This document concerns an MqsR family toxin of a type II toxin-antitoxin system, from the Terrabacteria group, and a small helical protein meant to bind it.

Target sequence: MVSEEEVVQFLKEVKKLIGEGKWDFIPRKKNLKGLAELGLTIPLAKREILSLALKHYDRGPLEDKDRPGQIWEFIKNIEMQEAYIKLKINQQGCVCISFHPSNGPKTLPFAQDKEE

Starting binder: QEEEEELERLLEEAVREKFRDLFGPSVTLSRSAFELAVERVRAAYEGDDDESGADGREREIVRATAEEALAQ

Modelled complex:
Amino acid sequence: MVSEEEVVQFLKEVKKLIGEGKWDFIPRKKNLKGLAELGLTIPLAKREILSLALKHYDRGPLEDKDRPGQIWEFIKNIEMQEAYIKLKINQQGCVCISFHPSNGPKTLPFAQDKEE
Amino acid sequence: QEEEEELERLLEEAVREKFRDLFGPSVTLSRSAFELAVERVRAAYEGDDDESGADGREREIVRATAEEALAQ
């Protein structure tokens, strides 16, 4: 079971790694098309990742098939589009595996729609 | 056509950032070595599925290509 604290700690580590310049954007075609559709450059995508918060958490940690490390998934509104962001931390830093418009089901267990 | 140019620009941006991460801002890659790195990365992701173990592949391609060029 994932707790709020676990999500927050993951995001703190992501932000620390990105601040140290230890980040990868995976240039697979779907990611490139995704950024283009969202109107983003890679530096702008990095800024969106730096502003991720607990409320954007959707799912994870999930296994990464044949590779070490666990995948964390986030959904965030960017202008007028929902973006799906999939992140992983490996030995060399934070990896953005997916960044494209969201079209799938959402969980968002910590979204701000709950009362404060 | 315009989409292809934007995707190419984004790919080049990704390769350039990776090179800077690996070698620092004071080391430069020749135009031909940079273009080779871009082509190798493009080819590695040509069958682009979202489930492939993609992390590390770009970094190793950029590292190998740059080291090859810098050794000359």

Every structure and every verdict on binding below is a computer prediction; nothing was measured in a laboratory.

## Variant 1: L11->W + E51->N

The starting design serves as the first running best. In its first helix, binder L11 rests against target P27 and L32. E51 lies in a loop and has no steady contact with the target. Can a much larger aromatic ring replace L11 while E51 gives up its charge?

Result: the variant ranks far worse than the running best, which stays as it was. The model finds no placement it trusts, so the new contacts can't be read. One inference is that tryptophan is too bulky for the space leucine filled, but the two mutations were not separated.

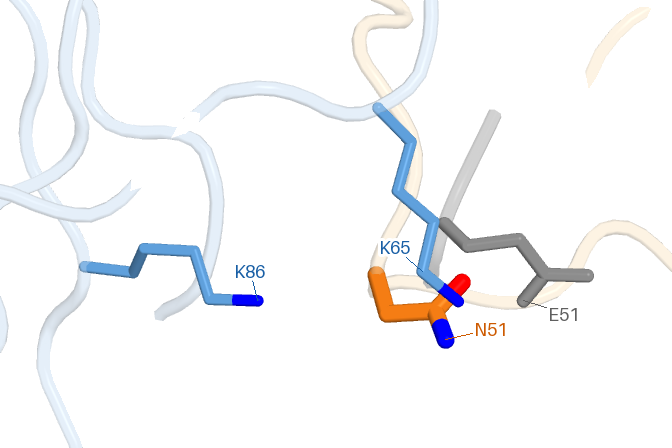
E51->N on the binder, with the old side chain in gray, the new one in orange and target residues K65 and K86 in blue. Dashes in these pictures mark polar contacts in a single prediction; a bond that most other predictions lack is treated as absent in the text.

## Variant 2: Y45->P + E58->K

Binder Y45, in the second helix, lies over target I26, P27 and R28. E58, in the third helix, touches P27 and sits near D24, which is also negative. What happens if Y45 becomes proline and E58 changes its charge to positive?

Result: this variant is far less likely to bind, by the model, and is not carried forward. Its predicted pose is too uncertain to interpret. Proline usually disrupts a helix and also removes the aromatic ring, so Y45->P is a plausible culprit, though the pair can't prove it.

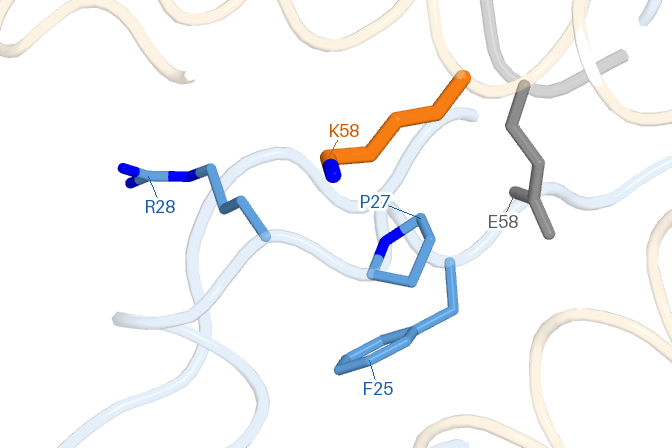
E58->K on the binder, shown with target residues F25, P27 and R28.

## Variant 3: L7->D + D55->E

Binder L7 sits in the first helix against target L32 and K33. D55, in a loop, makes salt bridges with R67 and K88 and a hydrogen bond to N90, despite lying close to the like-charged D64. Does the interface accept a charge at position 7 and a longer acid at position 55?

Result: the variant ranks worse, and the running best is unchanged. D7 still touches L32 and K33, while E55 keeps the salt bridge with K88 but not the one with R67. A likely reason is that a charged side chain suits the greasy L32 poorly, but the two mutations arrive together.

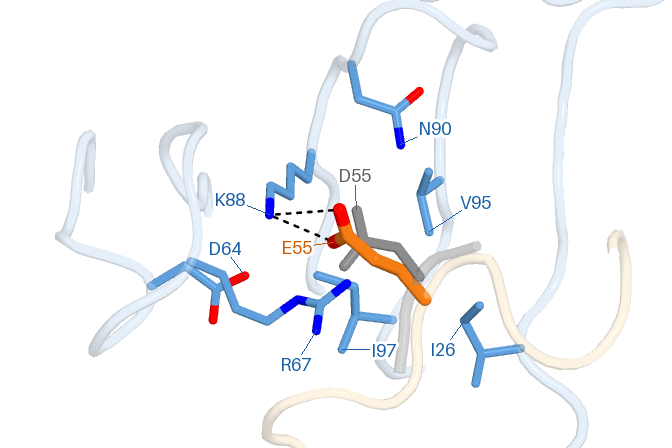
D55->E on the binder, shown with target residues I26, D64, R67, K88, N90, V95 and I97.

## Variant 4: K18->Q

Binder K18, in the first helix, makes a side-chain hydrogen bond to the backbone of target W23 and a salt bridge with D24. Is the positive charge needed, or will a neutral polar side chain do?

Result: the variant is predicted to bind better, and it becomes the running best. Q18 keeps the bond to the W23 backbone and makes a hydrogen bond to D24 in place of the salt bridge. This suggests that hydrogen bonding can serve here without a full charge, though the contacts don't show why glutamine should be the better choice.

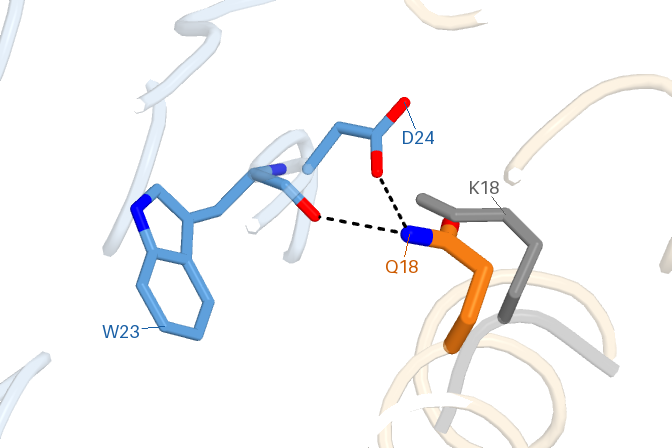
K18->Q on the binder, shown with target residues W23 and D24.

## Variant 5: D55->E

The longer acid now gets a test of its own. In the running best, binder D55 contacts target R67 and K88 and forms salt bridges with both. Does one extra carbon in the side chain matter?

Result: the variant ranks about level with the running best, which is kept. E55 holds both salt bridges and adds a hydrogen bond to N90 and contact with V95. The likely reason for so little change is that the negative charge, the main feature of the position, is preserved.

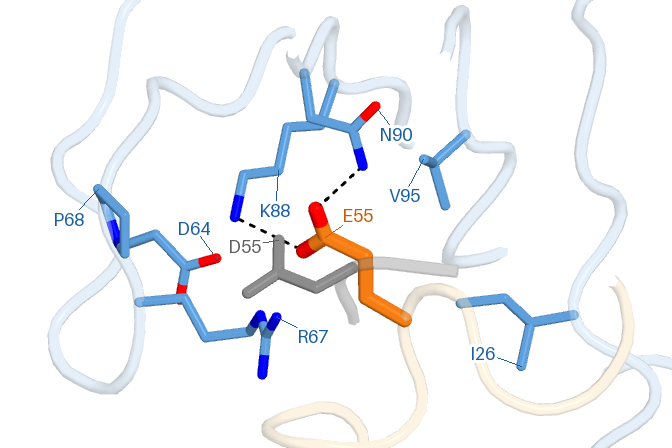
D55->E on the binder, shown with target residues I26, D64, R67, P68, K88, N90 and V95.

## Variant 6: L10->K

Binder L10, in the middle of the first helix, rests on target L32 and A36. Can a long, positively charged side chain take its place?

Result: the variant is less likely to bind, by the model, and the running best stands. K10 still lies along L32 and A36, and even gains a hydrogen bond to the backbone of L40. The probable cost is placing a charge against a nonpolar patch, which the new bond doesn't seem to repay.

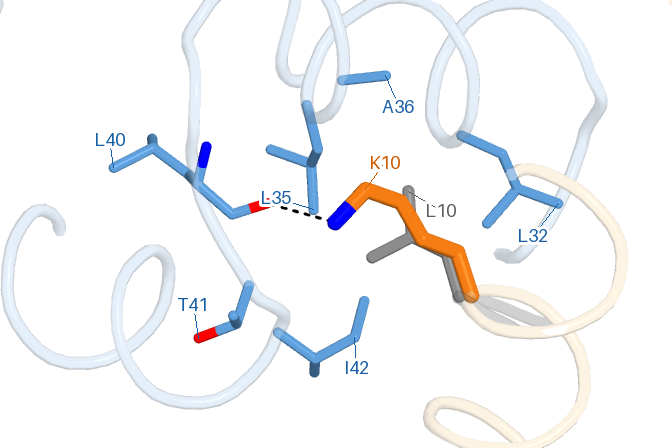
L10->K on the binder, shown with target residues L32, L35, A36, L40, T41 and I42.

## Variant 7: E58->W + R59->L

Both mutations are in the third helix. Binder E58 touches target P27 near the like-charged D24, while R59 lies against D24 and bonds to it through its own backbone. Would two large nonpolar side chains serve this edge better?

Result: the variant ranks far worse and is set aside. W58 still reaches P27, but L59 has only slight contact with D24 and Q92. Elsewhere, E13 loses its hydrogen bond to the backbone of I42. Swapping arginine for a nonpolar residue beside an acid may hurt, but the contacts can't divide the blame between the two mutations.

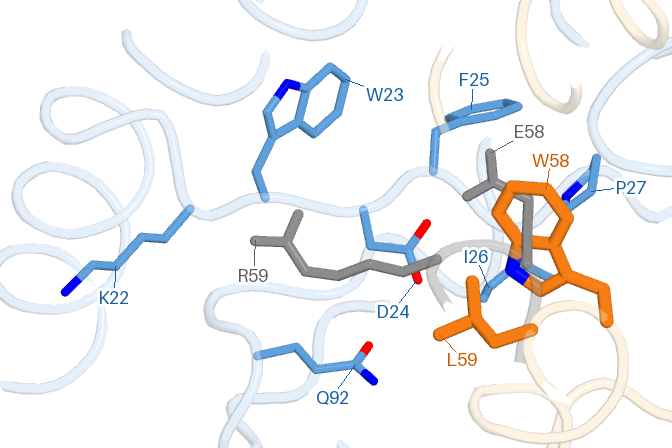
E58->W and R59->L on the binder, shown with target residues K22, W23, D24, F25, I26, P27 and Q92.

## Variant 8: E13->A + E17->R

Binder E13 and E17 lie close together along the first helix. The side chain of E13 hydrogen-bonds to the backbone of target I42 and also touches I42 and P43; E17 touches I42. Are these acids replaceable, one by a small residue and the other by a positive one?

Result: the variant is predicted to bind far worse, and the running best remains. The model can't place it with confidence. Alanine has no side-chain group to replace E13's hydrogen bond, which may explain part of the loss, but E17->R could contribute as well.

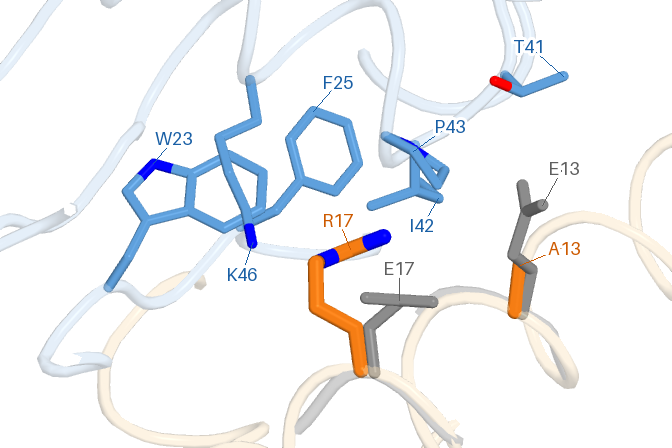
E13->A and E17->R on the binder, laid onto the earlier design's pose, with target residues W23, F25, T41, I42, P43 and K46.

## Variant 9: A54->Q

Binder A54 is a small loop residue with only glancing contact with target R67 and I97. Does a longer polar side chain find something useful to hold?

Result: there is no real change in rank, so the running best is kept. Q54 does settle against I97, but a polar side chain probably gains little from a nonpolar neighbor.

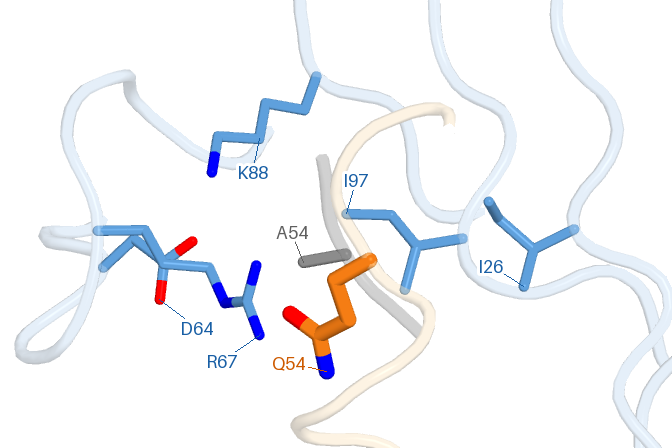
A54->Q on the binder, shown with target residues I26, D64, R67, K88 and I97.

## Variant 10: D55->P

Position 55 comes up again, this time with an uncharged, rigid residue. Binder D55 forms salt bridges with target R67 and K88. Can the loop do without them?

Result: the variant ranks worse and is not adopted. P55 touches V95 instead, and both salt bridges are gone. Since glutamate kept the charge here at no cost, the loss of that charge is the likely reason.

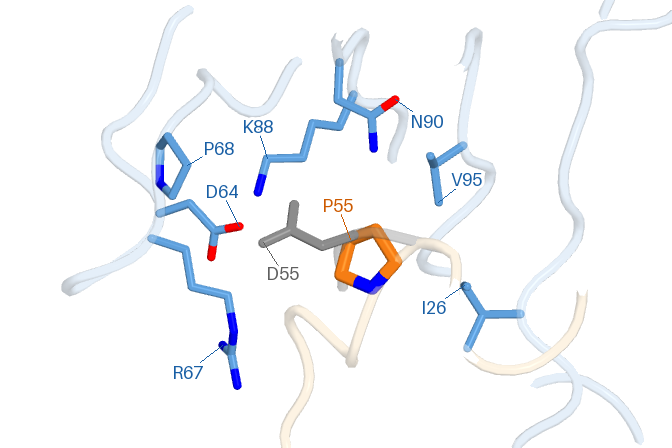
D55->P on the binder, shown with target residues I26, D64, R67, P68, K88, N90 and V95.

## Variant 11: D21->I + V41->M

Binder D21, near the end of the first helix, touches target G21. V41, in the second helix, has only a slight contact with P27. Does more nonpolar surface at both places help?

Result: the variant is far less likely to bind, by the model, and the running best holds. Yet I21 touches both G21 and W23, and M41 now rests on P27. These added contacts don't explain the drop, and the pair leaves open which mutation causes it.

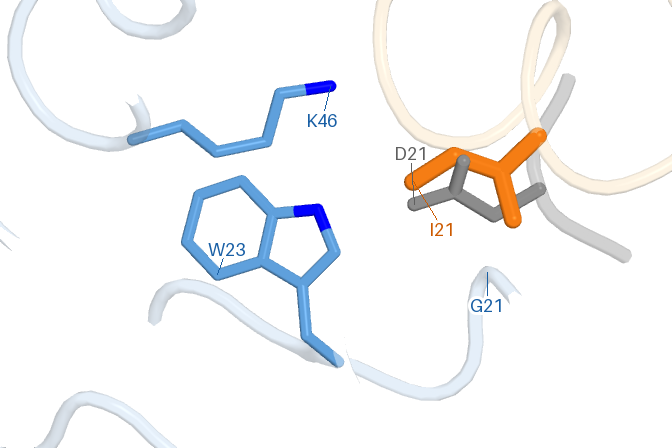
D21->I on the binder, shown with target residues G21, W23 and K46.

## Variant 12: L10->Y + E17->K

Binder L10 sits against target L32 and A36, and E17 against I42. Could an aromatic ring succeed at position 10, alongside a reversed charge at position 17?

Result: the variant ranks far worse, leaving the running best in place. No reliable pose emerges, so its contacts are unknown. Tyrosine is bulkier than leucine and carries a polar group, which may fit this nonpolar patch badly; E17->K may be just as much to blame.

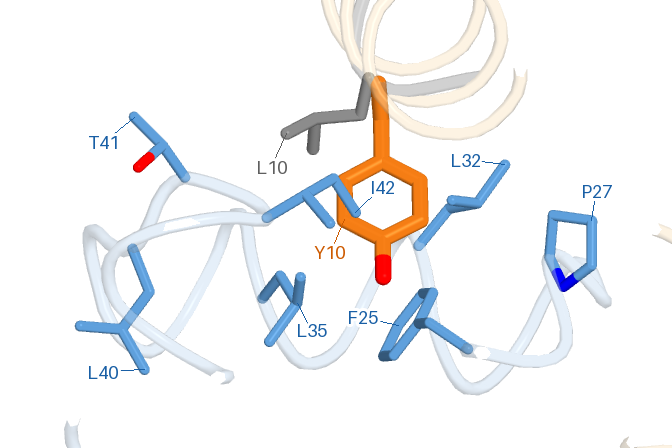
L10->Y on the binder, laid onto the earlier design's pose, with target residues F25, P27, L32, L35, L40, T41 and I42.

## Variant 13: R57->E + R59->K

Binder R57 has slight contact with target D24, while R59 lies against D24 and bonds to it through its backbone. What if one arginine becomes an acid and the other a lysine?

Result: the variant is predicted to bind worse, and the running best stays. E57 forms a salt bridge with R67, and K59 still touches D24 but without the backbone bond. Q18 also loses its bond to the W23 backbone. With gains and losses mixed, the contacts don't settle the reason.

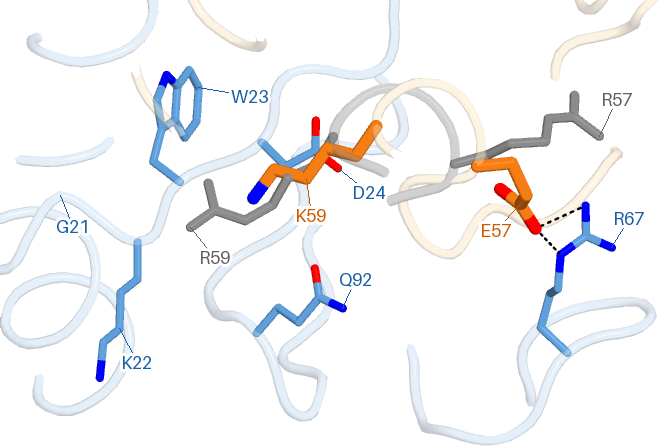
R57->E and R59->K on the binder, shown with target residues G21, K22, W23, D24, R67 and Q92.

## Variant 14: E13->V

Now binder E13 changes alone. Its side chain bonds to the backbone of target I42 and touches I42 and P43. Would a nonpolar residue be happier beside an isoleucine?

Result: the variant ranks far worse, and the running best is retained. V13 keeps contact with I42 but loses the hydrogen bond, which a valine side chain can't make. That loss is the likeliest reason, and it agrees with the outcome of E13->A + E17->R.

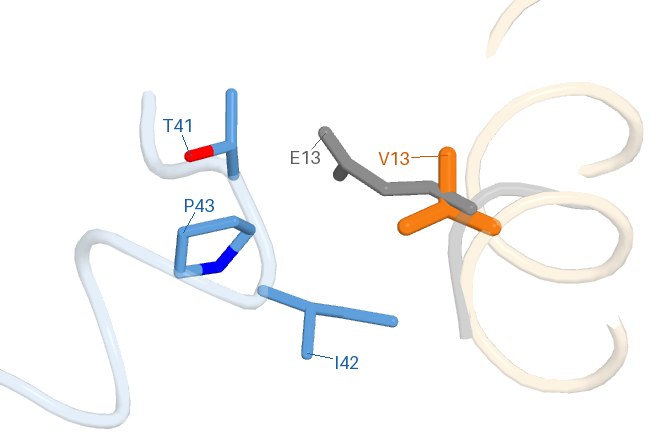
E13->V on the binder, shown with target residues T41, I42 and P43.

## Variant 15: E6->K

Binder E6, early in the first helix, touches only target A36. Does the sign of its charge matter?

Result: the variant ranks about the same, so the running best is unchanged. K6 rests on A36 just as E6 did. Alanine has no charge to favor either side chain, which probably accounts for the indifference.

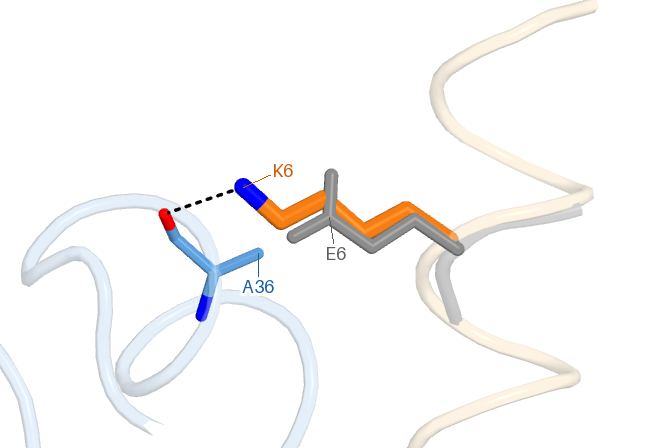
E6->K on the binder, shown with target residue A36.

## Variant 16: D55->E + E58->S

Binder D55 bridges target R67 and K88; E58 touches P27 beside the like-charged D24. What does the longer acid do when E58 also gives way to a small, neutral residue?

Result: the variant is more likely to bind, by the model, and becomes the running best. E55 keeps both salt bridges and gains a hydrogen bond to N90, while S58 still touches P27. Because D55->E alone made little difference, relief from the repulsion between E58 and D24 is a reasonable inference, though the two mutations may also work together.

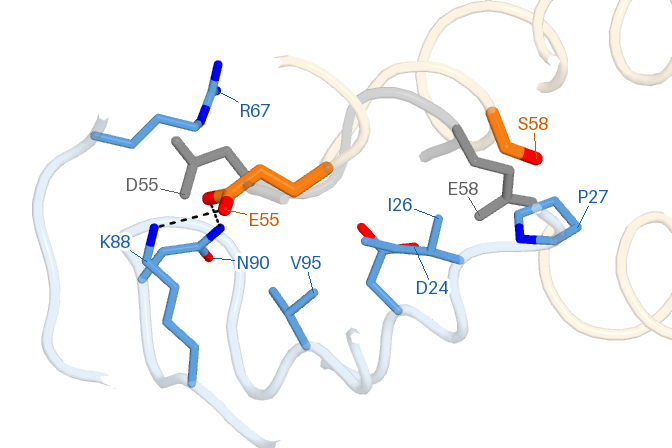
D55->E and E58->S on the binder, shown with target residues D24, I26, P27, R67, K88, N90 and V95.

## Variant 17: E6->M + S52->P

Binder E6 rests on target A36, and S52 is a loop residue with slight contact with D66. Is there anything to gain from a nonpolar side chain at 6 and a stiffer loop at 52?

Result: the variant ranks better and is the new running best. M6 sits on A36, and P52 brushes R67. Several loop salt bridges, from D49 and E51, disappear. Methionine's nonpolar side chain suits alanine, which may help, but neither mutation was tried alone.

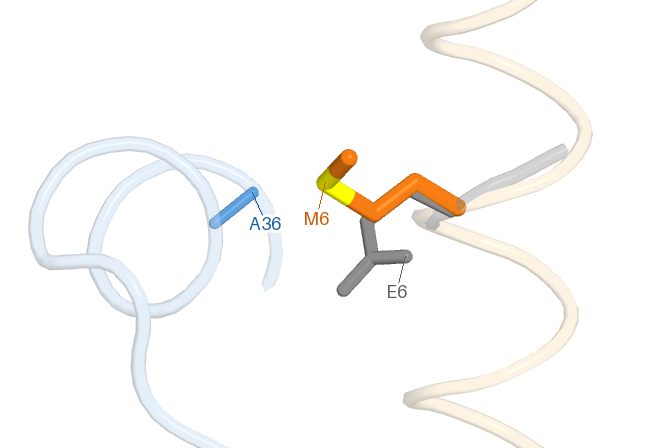
E6->M on the binder, shown with target residue A36.

## The final design

The last variant is the overall best. It carries E6->M, K18->Q, S52->P, D55->E and E58->S, and is predicted to bind far better than the starting design.

Final binder: QEEEEMLERLLEEAVREQFRDLFGPSVTLSRSAFELAVERVRAAYEGDDDEPGAEGRSREIVRATAEEALAQ

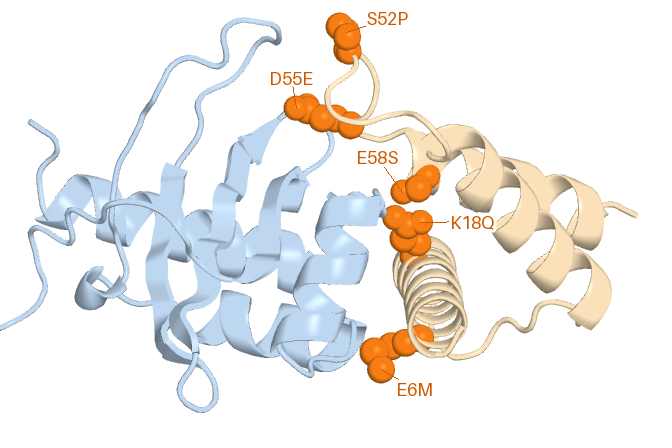
The whole final complex, with the target in pale blue, the binder in pale orange and the side chains that differ from the start as orange spheres.

## What this target wants from a binder

The predictions favor a first helix with a nonpolar face toward target L32, A36 and I42. Leucine suits position 10: lysine alone ranks worse, and tyrosine fails in a pair. Leucines at 7 and 11 look worth keeping too, though their replacements were tested only in company. Methionine at 6 is part of a better pair, while lysine there changes nothing.

The clearest polar requirement is E13, whose side chain bonds to the backbone of I42. Valine alone is far worse, so nonpolar contact is no substitute. E17 is best left acidic: in the final model it pairs with K46, and both variants that made it positive fail, each with a second mutation. D21 also pairs with K46 there, and its one replacement, again in a pair, does badly.

Near W23 and D24, position 18 favors a neutral hydrogen-bonding side chain, glutamine over lysine. Keep arginine at 59, where the final model shows side-chain bonds to the backbone of G21 and W23; both variants that changed it rank worse, though never by that mutation alone. At 58, small and neutral serine appears in a better pair, and an acid facing D24 is probably best avoided.

In the loop, position 55 needs a negative charge, above all for K88. Aspartate and glutamate are about equal, and proline is worse. Y45 offers an aromatic surface to I26, P27 and R28, and proline there, tried only in a pair, is a poor bet. Position 54 seems tolerant, so effort is better spent elsewhere.